Side-chain replacements in a minibinder against a DUF2691 domain-containing protein

The target is a DUF2691 domain-containing protein from Bacillales.

Target sequence: MKKIGINFFVNDTIHTDFLLSDILLNMIDLSWYWVRGGGENYQVEGEDYNKILTPLFNDEEVVLTGEKFIERITTTKHYVITADFKAFPTKEDIVKILDYQDFENSSCQLAIIILDTGYVSVYLKDEPIIKGFMEKAKKNGFSNINIIVADSSNPNPSLTT

Starting binder sequence: MKLTIEEIKKRQRKVQAKFVKKVLKQGISIEILKEYLKFKLKLYKERTESGKSDDTDDIKKVKKLLKLLS

Predicted starting complex, target first:
């Protein structure tokens, strides 16, 4: 059984202080390039019933440097409904990633897929990094932390929203 | 484009319906899906009971989904 990632549940609502950086900060290489595959990610402004939500990323921000990506997810209050981000060592390594086979056959170092606001999956290239994410998820009090394995029951998971 | 809380809740509900269909098509464990939906149900109930939010429609939808999966 090959360990390929980590899955957990997050309480992410318009009313919580959850940020993508709670998952990713200090777990990633700042030299990576990030590809935004889609998703509904919103910047949150205002308070209580008067909150206004606008896109967290501009339409043109499909490929971001690691520094820009990290800055955006640490300094801007946001609400994630779905997320699809993939990290690559170089711009030339960027290829379309639709499933685990694509991920495994590429230089993609990390794929994070969030469904339904709180169903989080992070796919990673090696077990020591997966264990590091597990430890951070435990420290943040995330629920139902499980290792994702590639086996006969789930041989090629989809890595899209 | 600016969205209100009500508009965002409408979008999230559509996303949840798509999520359930996606999980079922991929053959991901029905038990994991039930665990996740129970997790969300608990959160919606707690927010509604504390007065922080009115999640009554969300509670109804998740209860219906759990019944369909049983």
């Amino acid at each position: 059984m090959k360990k390929i990632g980590i899955n957990f549940f997050v309480n992410d609502t318009i009313h919580t202080d959850f940020l993508l950086s709670d998952i990713l900060l200090n777990m990633i290489d700042l030299s990576w390039y990030w590809v935004r595959g889609g998703g509904e990610n919103y910047q949150v402004e205002g308070e209580d019933y008067n909150k206004i939500l606008t896109p967290l990323f501009n339409d043109e921000e499909v490929v971001l440097t690691g520094e820009k990506f990290i800055e955006r997810i640490t300094t801007t209050k946001h609400y994630v409904i779905t997320a699809d981000f993939k990290a690559f060592p170089t711009k030339e390594d960027i290829v379309k990633i639709l499933d685990y086979q694509d991920f495994e056959n590429s230089s993609c170092q990390l794929a994070i897929i969030i469904l339904d606001t709180g169903y989080v999956s992070v796919y990673l290239k090696d077990e020591p990094i997966i264990k590091g994410f597990m430890e951070k998820a435990k420290k943040n009090g995330f629920s139902n932390i499980n290792i994702i394995v590639a086996d006969s029951s789930n041989p090629n998971p989809s890595l899209t929203t | 484009m600016k969205l209100t809380i009500e508009e965002i809740k409408k979008r999230q509900r559509k996303v949840q319906a798509k999520f359930v269909k996606k999980v079922l098509k991929q053959g991901i464990s029905i038990e994991i899906l039930k665990e996740y939906l129970k997790f969300k149900l608990k959160l919606y109930k707690e927010r509604t009971e504390s007065g922080k939010s009115d999640d009554t429609d969300d509670i109804k939808k998740v209860k219906k989904l759990l019944k369909l999966l049983s």

All structures and changes in binding described here are computational predictions, not experimental observations.

With E35D/Y36D swapped in, the binder is predicted to end up much weaker than the parent (the best design so far, which stays in place until a trial improves on it). In the binder's second helix, Tyr36 lies against the target's Phe9, Asp116, Gly118 and Tyr119 and hydrogen-bonds to both the side chain and backbone of Asp116. Asp36 loses these bonds and brings a like charge close to Asp116. Since Asp35 preserves the contacts of Glu35, position 36 is the likelier cause.

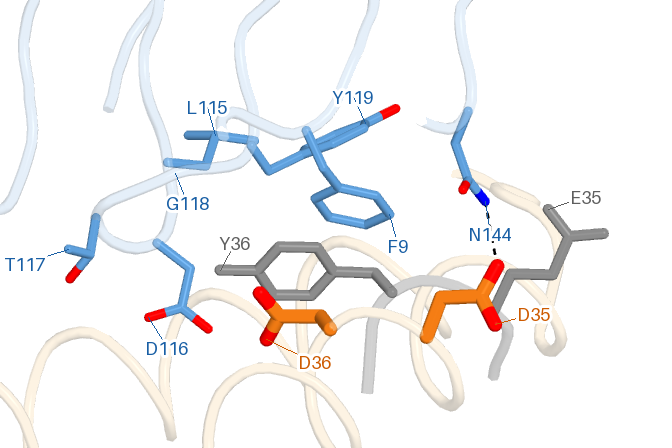
E35D/Y36D near target Phe9, Asp116, Tyr119 and Asn144, with old side chains in gray, new ones in orange and target residues in blue. Throughout, dashed lines are the polar contacts of just the one model drawn; the discussion ignores those that don't recur across predictions.

R11L/Y36L likely makes a far poorer binder than the parent. Arg11, in the binder's first helix, forms a salt bridge with target Glu40 and a hydrogen bond with target Tyr42. Leucine can supply neither these nor the hydrogen bonds of Tyr36, but the variant cannot be placed reliably on the target, so its contacts are unknown.

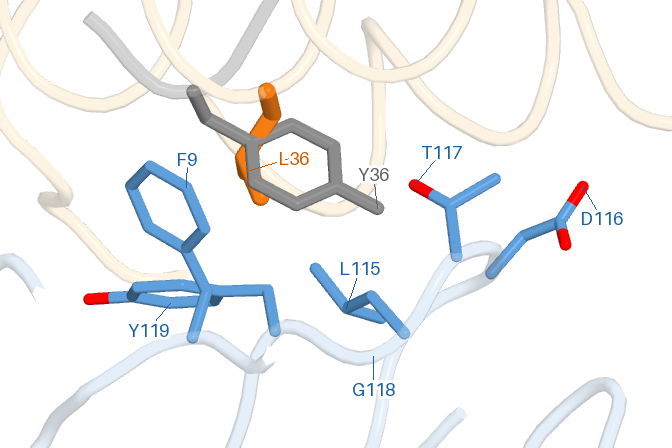
Y36L beside target Phe9, Asp116, Gly118 and Tyr119.

The computed effect of G27L/L43A on binding is strongly unfavorable. The binder's loop residue 27 gains a backbone hydrogen bond to target Asn154. In the second helix, Leu43 rests against target Asn11, which the shorter alanine only grazes. Lost packing may contribute, as may the loss of a flexible loop glycine.

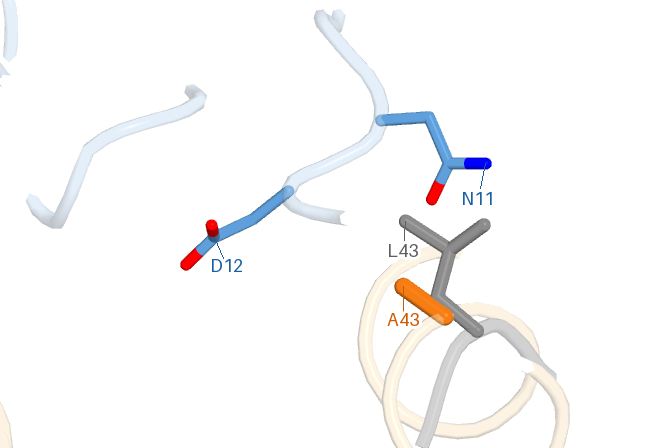
L43A beside target Asn11 and Asp12.

For the M1S/Y36M variant, the interface is predicted to bind much worse. The binder's first residue is marginal to the interface in either form. Met36 still reaches target Phe9 and Tyr119 but gives up Gly118 and the hydrogen bonds to Asp116, suggesting that hydrophobic bulk alone cannot stand in for tyrosine.

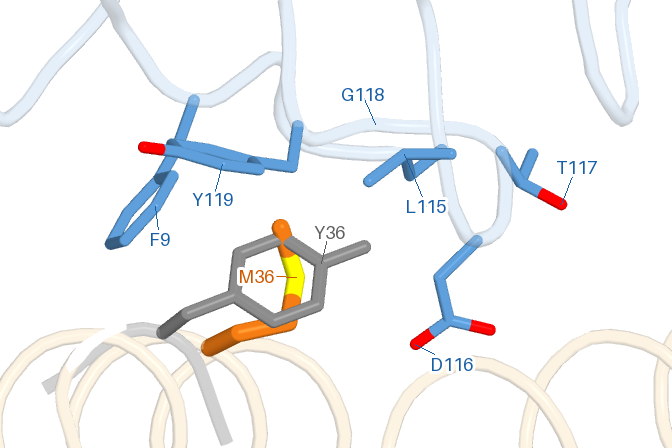
Y36M among target Phe9, Asp116, Gly118 and Tyr119.

The Q12M/F39Y variant is modelled as a far worse binder than the parent. In the first helix, Met12 keeps the contacts of Gln12 with target Ile81 and Thr117 but cannot reproduce its hydrogen bond to Asp116. In the second, Tyr39 occupies the same patch as Phe39 (target Phe9, Val10, Asn11 and Ser143) and adds a bond to the Asn11 backbone. Trading one hydrogen bond for another does not readily explain so large a drop.

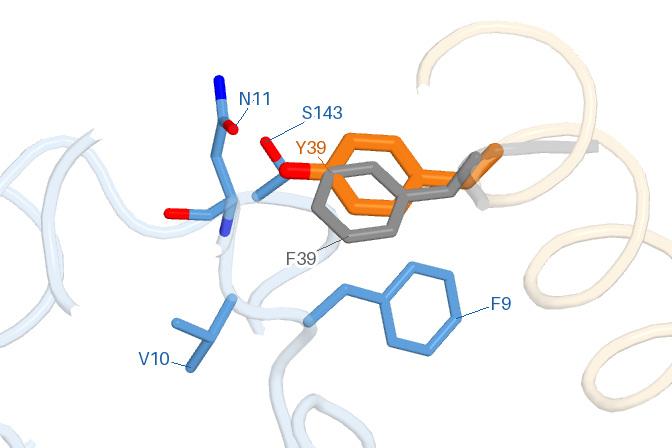
F39Y against target Phe9, Val10, Asn11 and Ser143.

When it comes to F19K/G51W, predicted binding gets much worse. The binder's Phe19, in the first helix, covers target Leu115, Asp116 and Tyr119, while its loop residue Gly51 only brushes Tyr49. No dependable binding arrangement emerges for the variant. A charge on a largely hydrophobic patch and a bulky ring in place of glycine are both plausible liabilities.

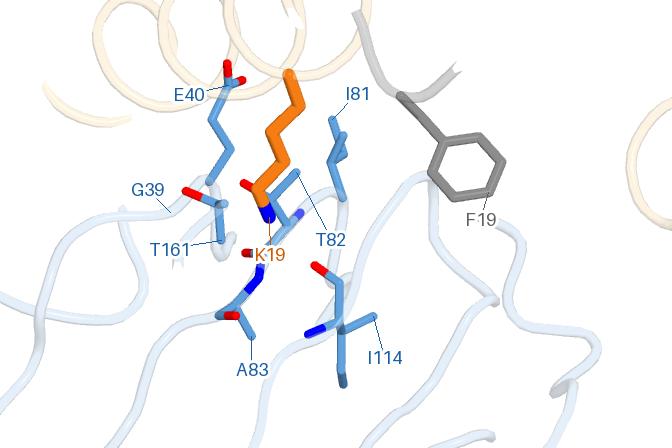
F19K, with the variant laid onto the parent's pose, shown with target Glu40, Ile81, Thr82 and Ile114.

Swapping in Q12E/V15S gives a binder that is predicted to be stronger. Glu12 remains against target Ile81 and Thr117 but exchanges the glutamine's bond to Asp116 for contact and a hydrogen bond with Tyr79, whose hydroxyl is a good donor for a carboxylate. One turn along the helix, Ser15 gives up the valine's packing with Ile81 and Thr82 and bonds to the Asp116 backbone. Either new polar contact could underlie the gain, and both replacements pass into the new parent.

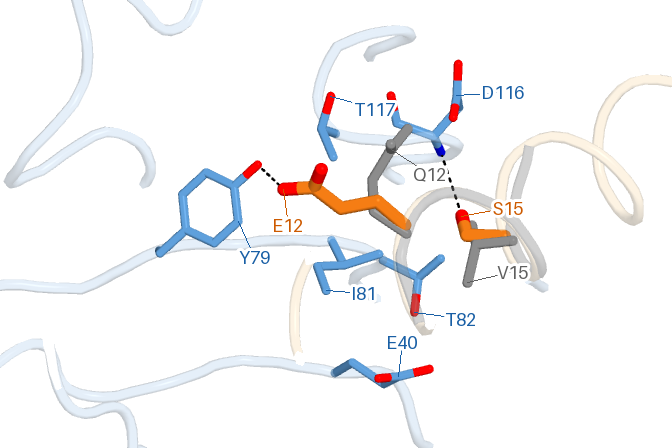
Q12E/V15S near target Tyr79, Ile81, Thr82, Asp116 and Thr117.

L3Q/L43Y in the binder likely leaves it far poorer than this parent. Like Leu3, Gln3 in the N-terminal loop touches target Tyr42 and pairs its backbone with Leu53. Tyr43 loses the contact that Leu43 now makes with target Thr13 and only skims Asn11 and Asp12. The binder's Ile5, Ile8 and Glu12 also lose some packing, so the first helix may sit less snugly.

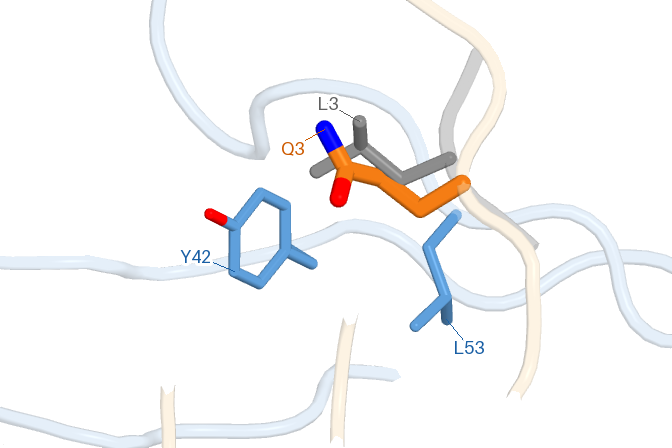
L3Q beside target Tyr42 and Leu53.

I5R/K22L has an unfavorable predicted effect on binding. Near the start of the first helix, Arg5 loses the isoleucine's contact with target Lys51, and the neighboring binder residue Ile8 separates from Tyr42, Tyr79 and Ile81. Further along, Leu22 cannot donate the hydrogen bonds that Lys22 makes to target Ser158 and the Thr160 backbone. The helix thus appears to loosen at both ends.

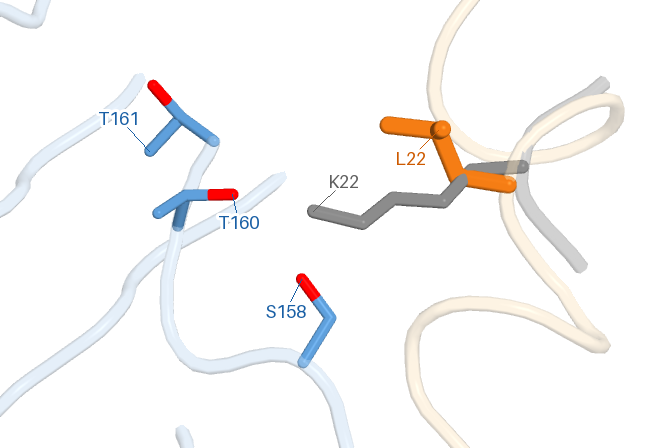
K22L near target Ser158, Thr160 and Thr161.

The interface of the E12N/E35H variant is expected to bind much worse. Asn12 retains the hydrogen bond to target Tyr79 but, being shorter than glutamate, loses the packing with Tyr79, Ile81 and Thr117. His35 stays against target Phe9 and gains a bond to Asn144. The Tyr79 bond by itself therefore seems insufficient, although a cost from the histidine cannot be excluded.

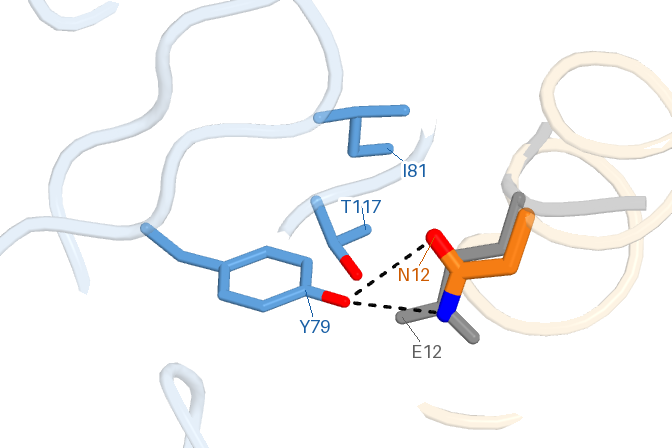
E12N near target Tyr79, Ile81 and Thr117.

Against the target, E12D/K40H is predicted to be a much worse binder than the parent. Aspartate keeps the charge of the binder's Glu12 on a shorter arm, and histidine removes the second-helix lysine that hydrogen-bonds to target Thr117. Reduced reach could matter at either site, but the modelled placement is too uncertain to show which contacts survive.

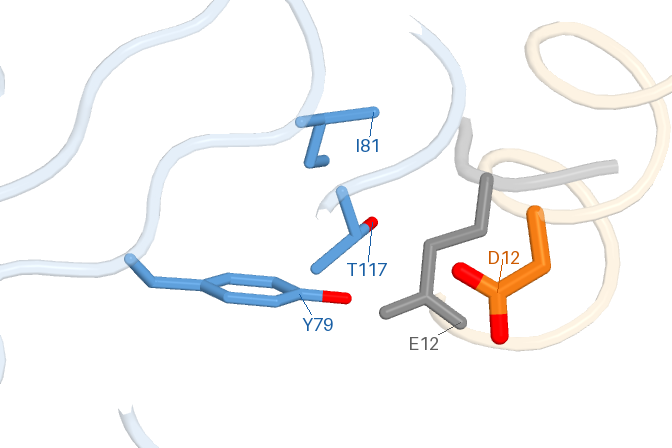
E12D shown with target Tyr79, Ile81 and Thr117.

With I28V/G51W, computed binding gets much worse. In the loop after the binder's first helix, Val28 loses the contact of Ile28 with target Tyr119. Trp51 finds new surface on target Lys51, Leu53 and Tyr79, yet the binder's Gln16 loses its contact and hydrogen bonds with Asp116. The large ring may shift the binder, gaining peripheral contacts at the expense of central ones.

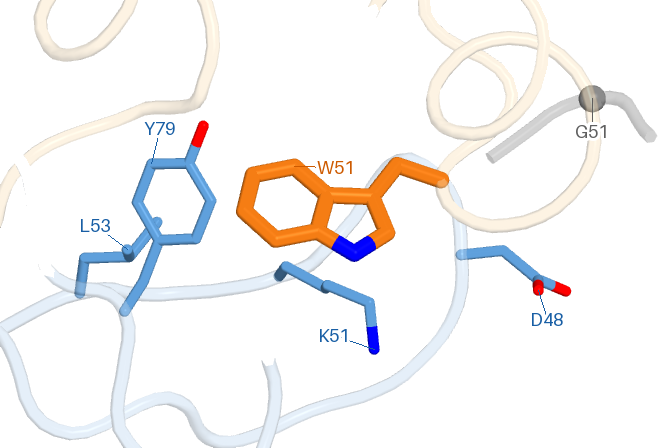
G51W, with the old binder laid onto the new pose, near target Asp48, Lys51, Leu53 and Tyr79.

Once I32S/R47N is swapped in, the binder ends up stronger in the prediction. In the second helix, Ser32 hydrogen-bonds to target Tyr119, where Ile32 offered only nonpolar contact. Asn47 makes no lasting contact, surrendering the arginine's salt bridge with target Asp12 and its packing with Thr13. Elsewhere, the binder's Ile5 gains contact with Ile14 and Tyr49 and its Lys18 bonds to the Thr161 backbone, while Ser15 and Lys22 lose their earlier hydrogen bonds. The serine's new bond is an appealing explanation, though untested alone. Both replacements are carried forward into the parent.

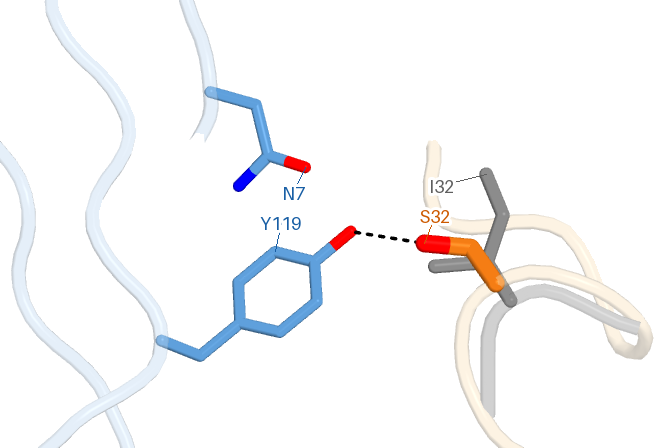
I32S near target Asn7 and Tyr119.

F39M/V62T likely yields a poorer binder than the updated parent. Met39 keeps the contacts of Phe39 with target Phe9 and Val10 and exchanges Ser143 for Asn11, but a flexible chain may fit this patch less well than a flat ring. Position 62, in the binder's third helix, has no consistent target contact, so any effect of threonine is presumably indirect.

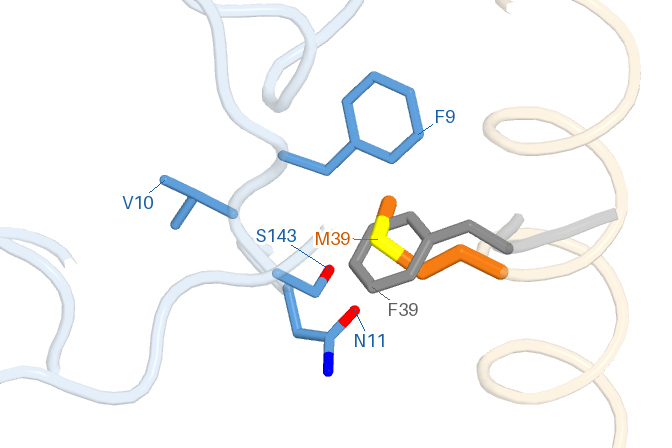
F39M against target Phe9, Val10, Asn11 and Ser143.

For E12A/K18A, the modelled effect on binding is unfavorable. The binder's Ala12 loses the hydrogen bond to target Tyr79 and scarcely reaches that ring or Ile81, while Ala18 loses the lysine's bond to the Thr161 backbone. The decline is milder than those accompanying Asn12 or Asp12 in the binder, but different companion replacements and parents prevent ranking these residues.

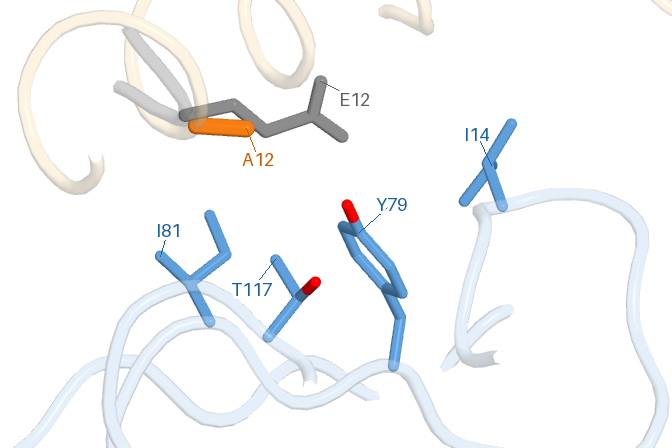
E12A near target Ile14, Tyr79, Ile81 and Thr117.

In the F19Y/Q26M variant, the interface is computed to bind much worse. The binder's Tyr19 covers the same target residues as Phe19, with no hydrogen bond for its added hydroxyl. At the end of the first helix, Gln26 touches target Leu115 and bonds to the Thr160 backbone, whereas Met26 disengages. The binder's Lys18 and Lys25 also lose bonds to the target's C-terminal tail, suggesting that this edge of the interface loosens.

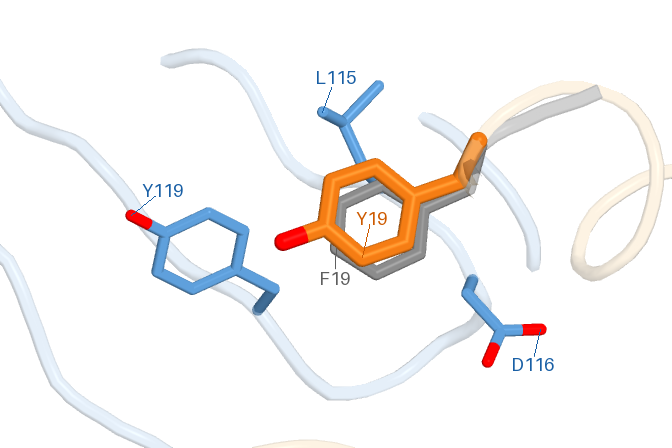
F19Y against target Leu115, Asp116 and Tyr119.

The Q26R/S32L variant is expected to be a far worse binder than the parent. Arg26 abandons target Leu115 and Thr160 and only brushes the stretch from Asn154 to Ser158, and the same bonds from binder Lys18 and Lys25 disappear. Leu32 touches target Phe9 and Tyr119 but forfeits the serine's hydrogen bond. Both changes are consistent with a preference for compact, neutral polar groups here.

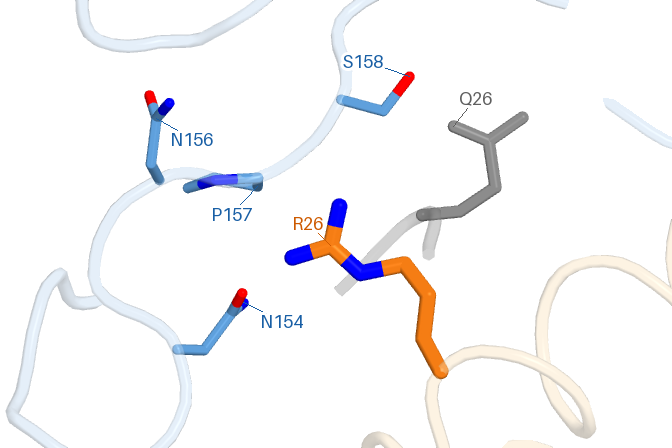
Q26R, with the old binder laid onto the new pose, near target Asn154, Asn156, Pro157 and Ser158.

As for S15H/Y36T, predicted binding gets much worse. The binder's His15 makes more contact than Ser15, bonding to target Glu40 and resting on Ile81 and Thr82. Thr36, however, retains only Phe9 from the tyrosine's site, and the binder's Gln16 also loses its bond to Asp116. A new salt bridge from binder Lys40 to Asp116 apparently does not compensate.

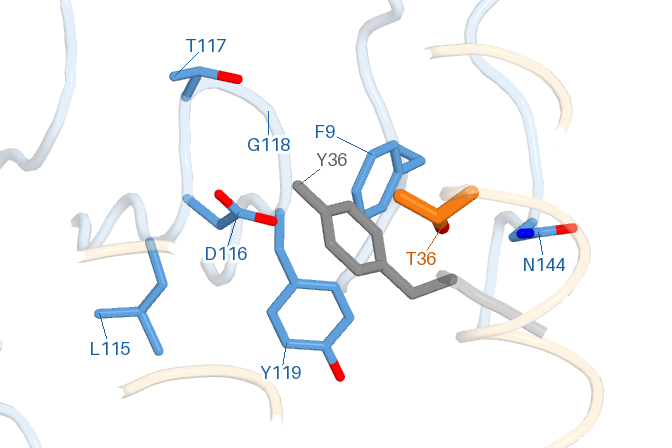
Y36T near target Phe9, Asp116, Gly118 and Tyr119.

The best design overall carries Q12E/V15S/I32S/R47N. It is predicted to bind far better than the starting design, and its interface is modelled with confidence.

Final binder sequence: MKLTIEEIKKRERKSQAKFVKKVLKQGISIESLKEYLKFKLKLYKENTESGKSDDTDDIKKVKKLLKLLS

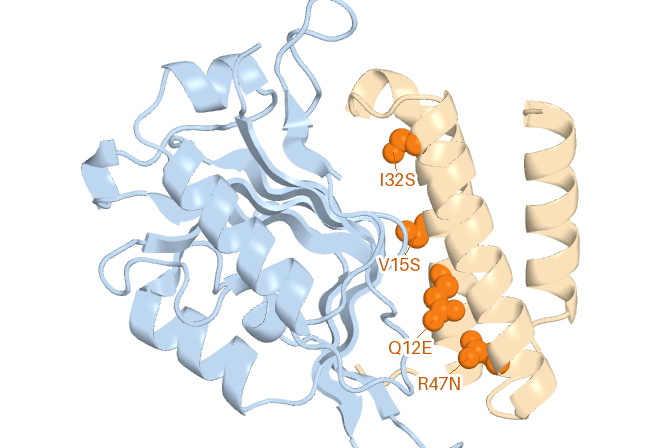
The final complex, with the target in pale blue, the binder in pale orange and side chains that differ from the start as orange spheres.

The predictions favor a binder that covers the target's Phe9, Leu115, Asp116 and Tyr119 with aromatic side chains. Tyr36 has the most consistent support: it combines a ring with hydrogen bonds to Asp116, and every variant lacking it fares far worse. Phenylalanine is favored at binder positions 19 and 39 on either side. Because replacements always come in pairs, these and the following preferences are inferences.

Around this core, the predictions favor polar side chains of suitable length in the binder: Glu12 for target Tyr79 and Ile81, Ser32 for Tyr119, Gln16 for Asp116, Lys40 for Thr117, Arg11 for Glu40 and Tyr42, and Lys18, Lys22 and Gln26 for the C-terminal tail. The binder's Leu3, Ile5 and Ile8 supply hydrophobic contact around target Tyr42, Tyr49 and Leu53, and Leu43 suits the edge near Asn11. Ser15 and Asn47 are accepted with little direct contact. The predictions argue against an acid at binder position 36, a shorter side chain at 12, a long one at 26 or tryptophan at 51, and against seeking new contacts at the cost of those already made with Asp116 and Tyr119.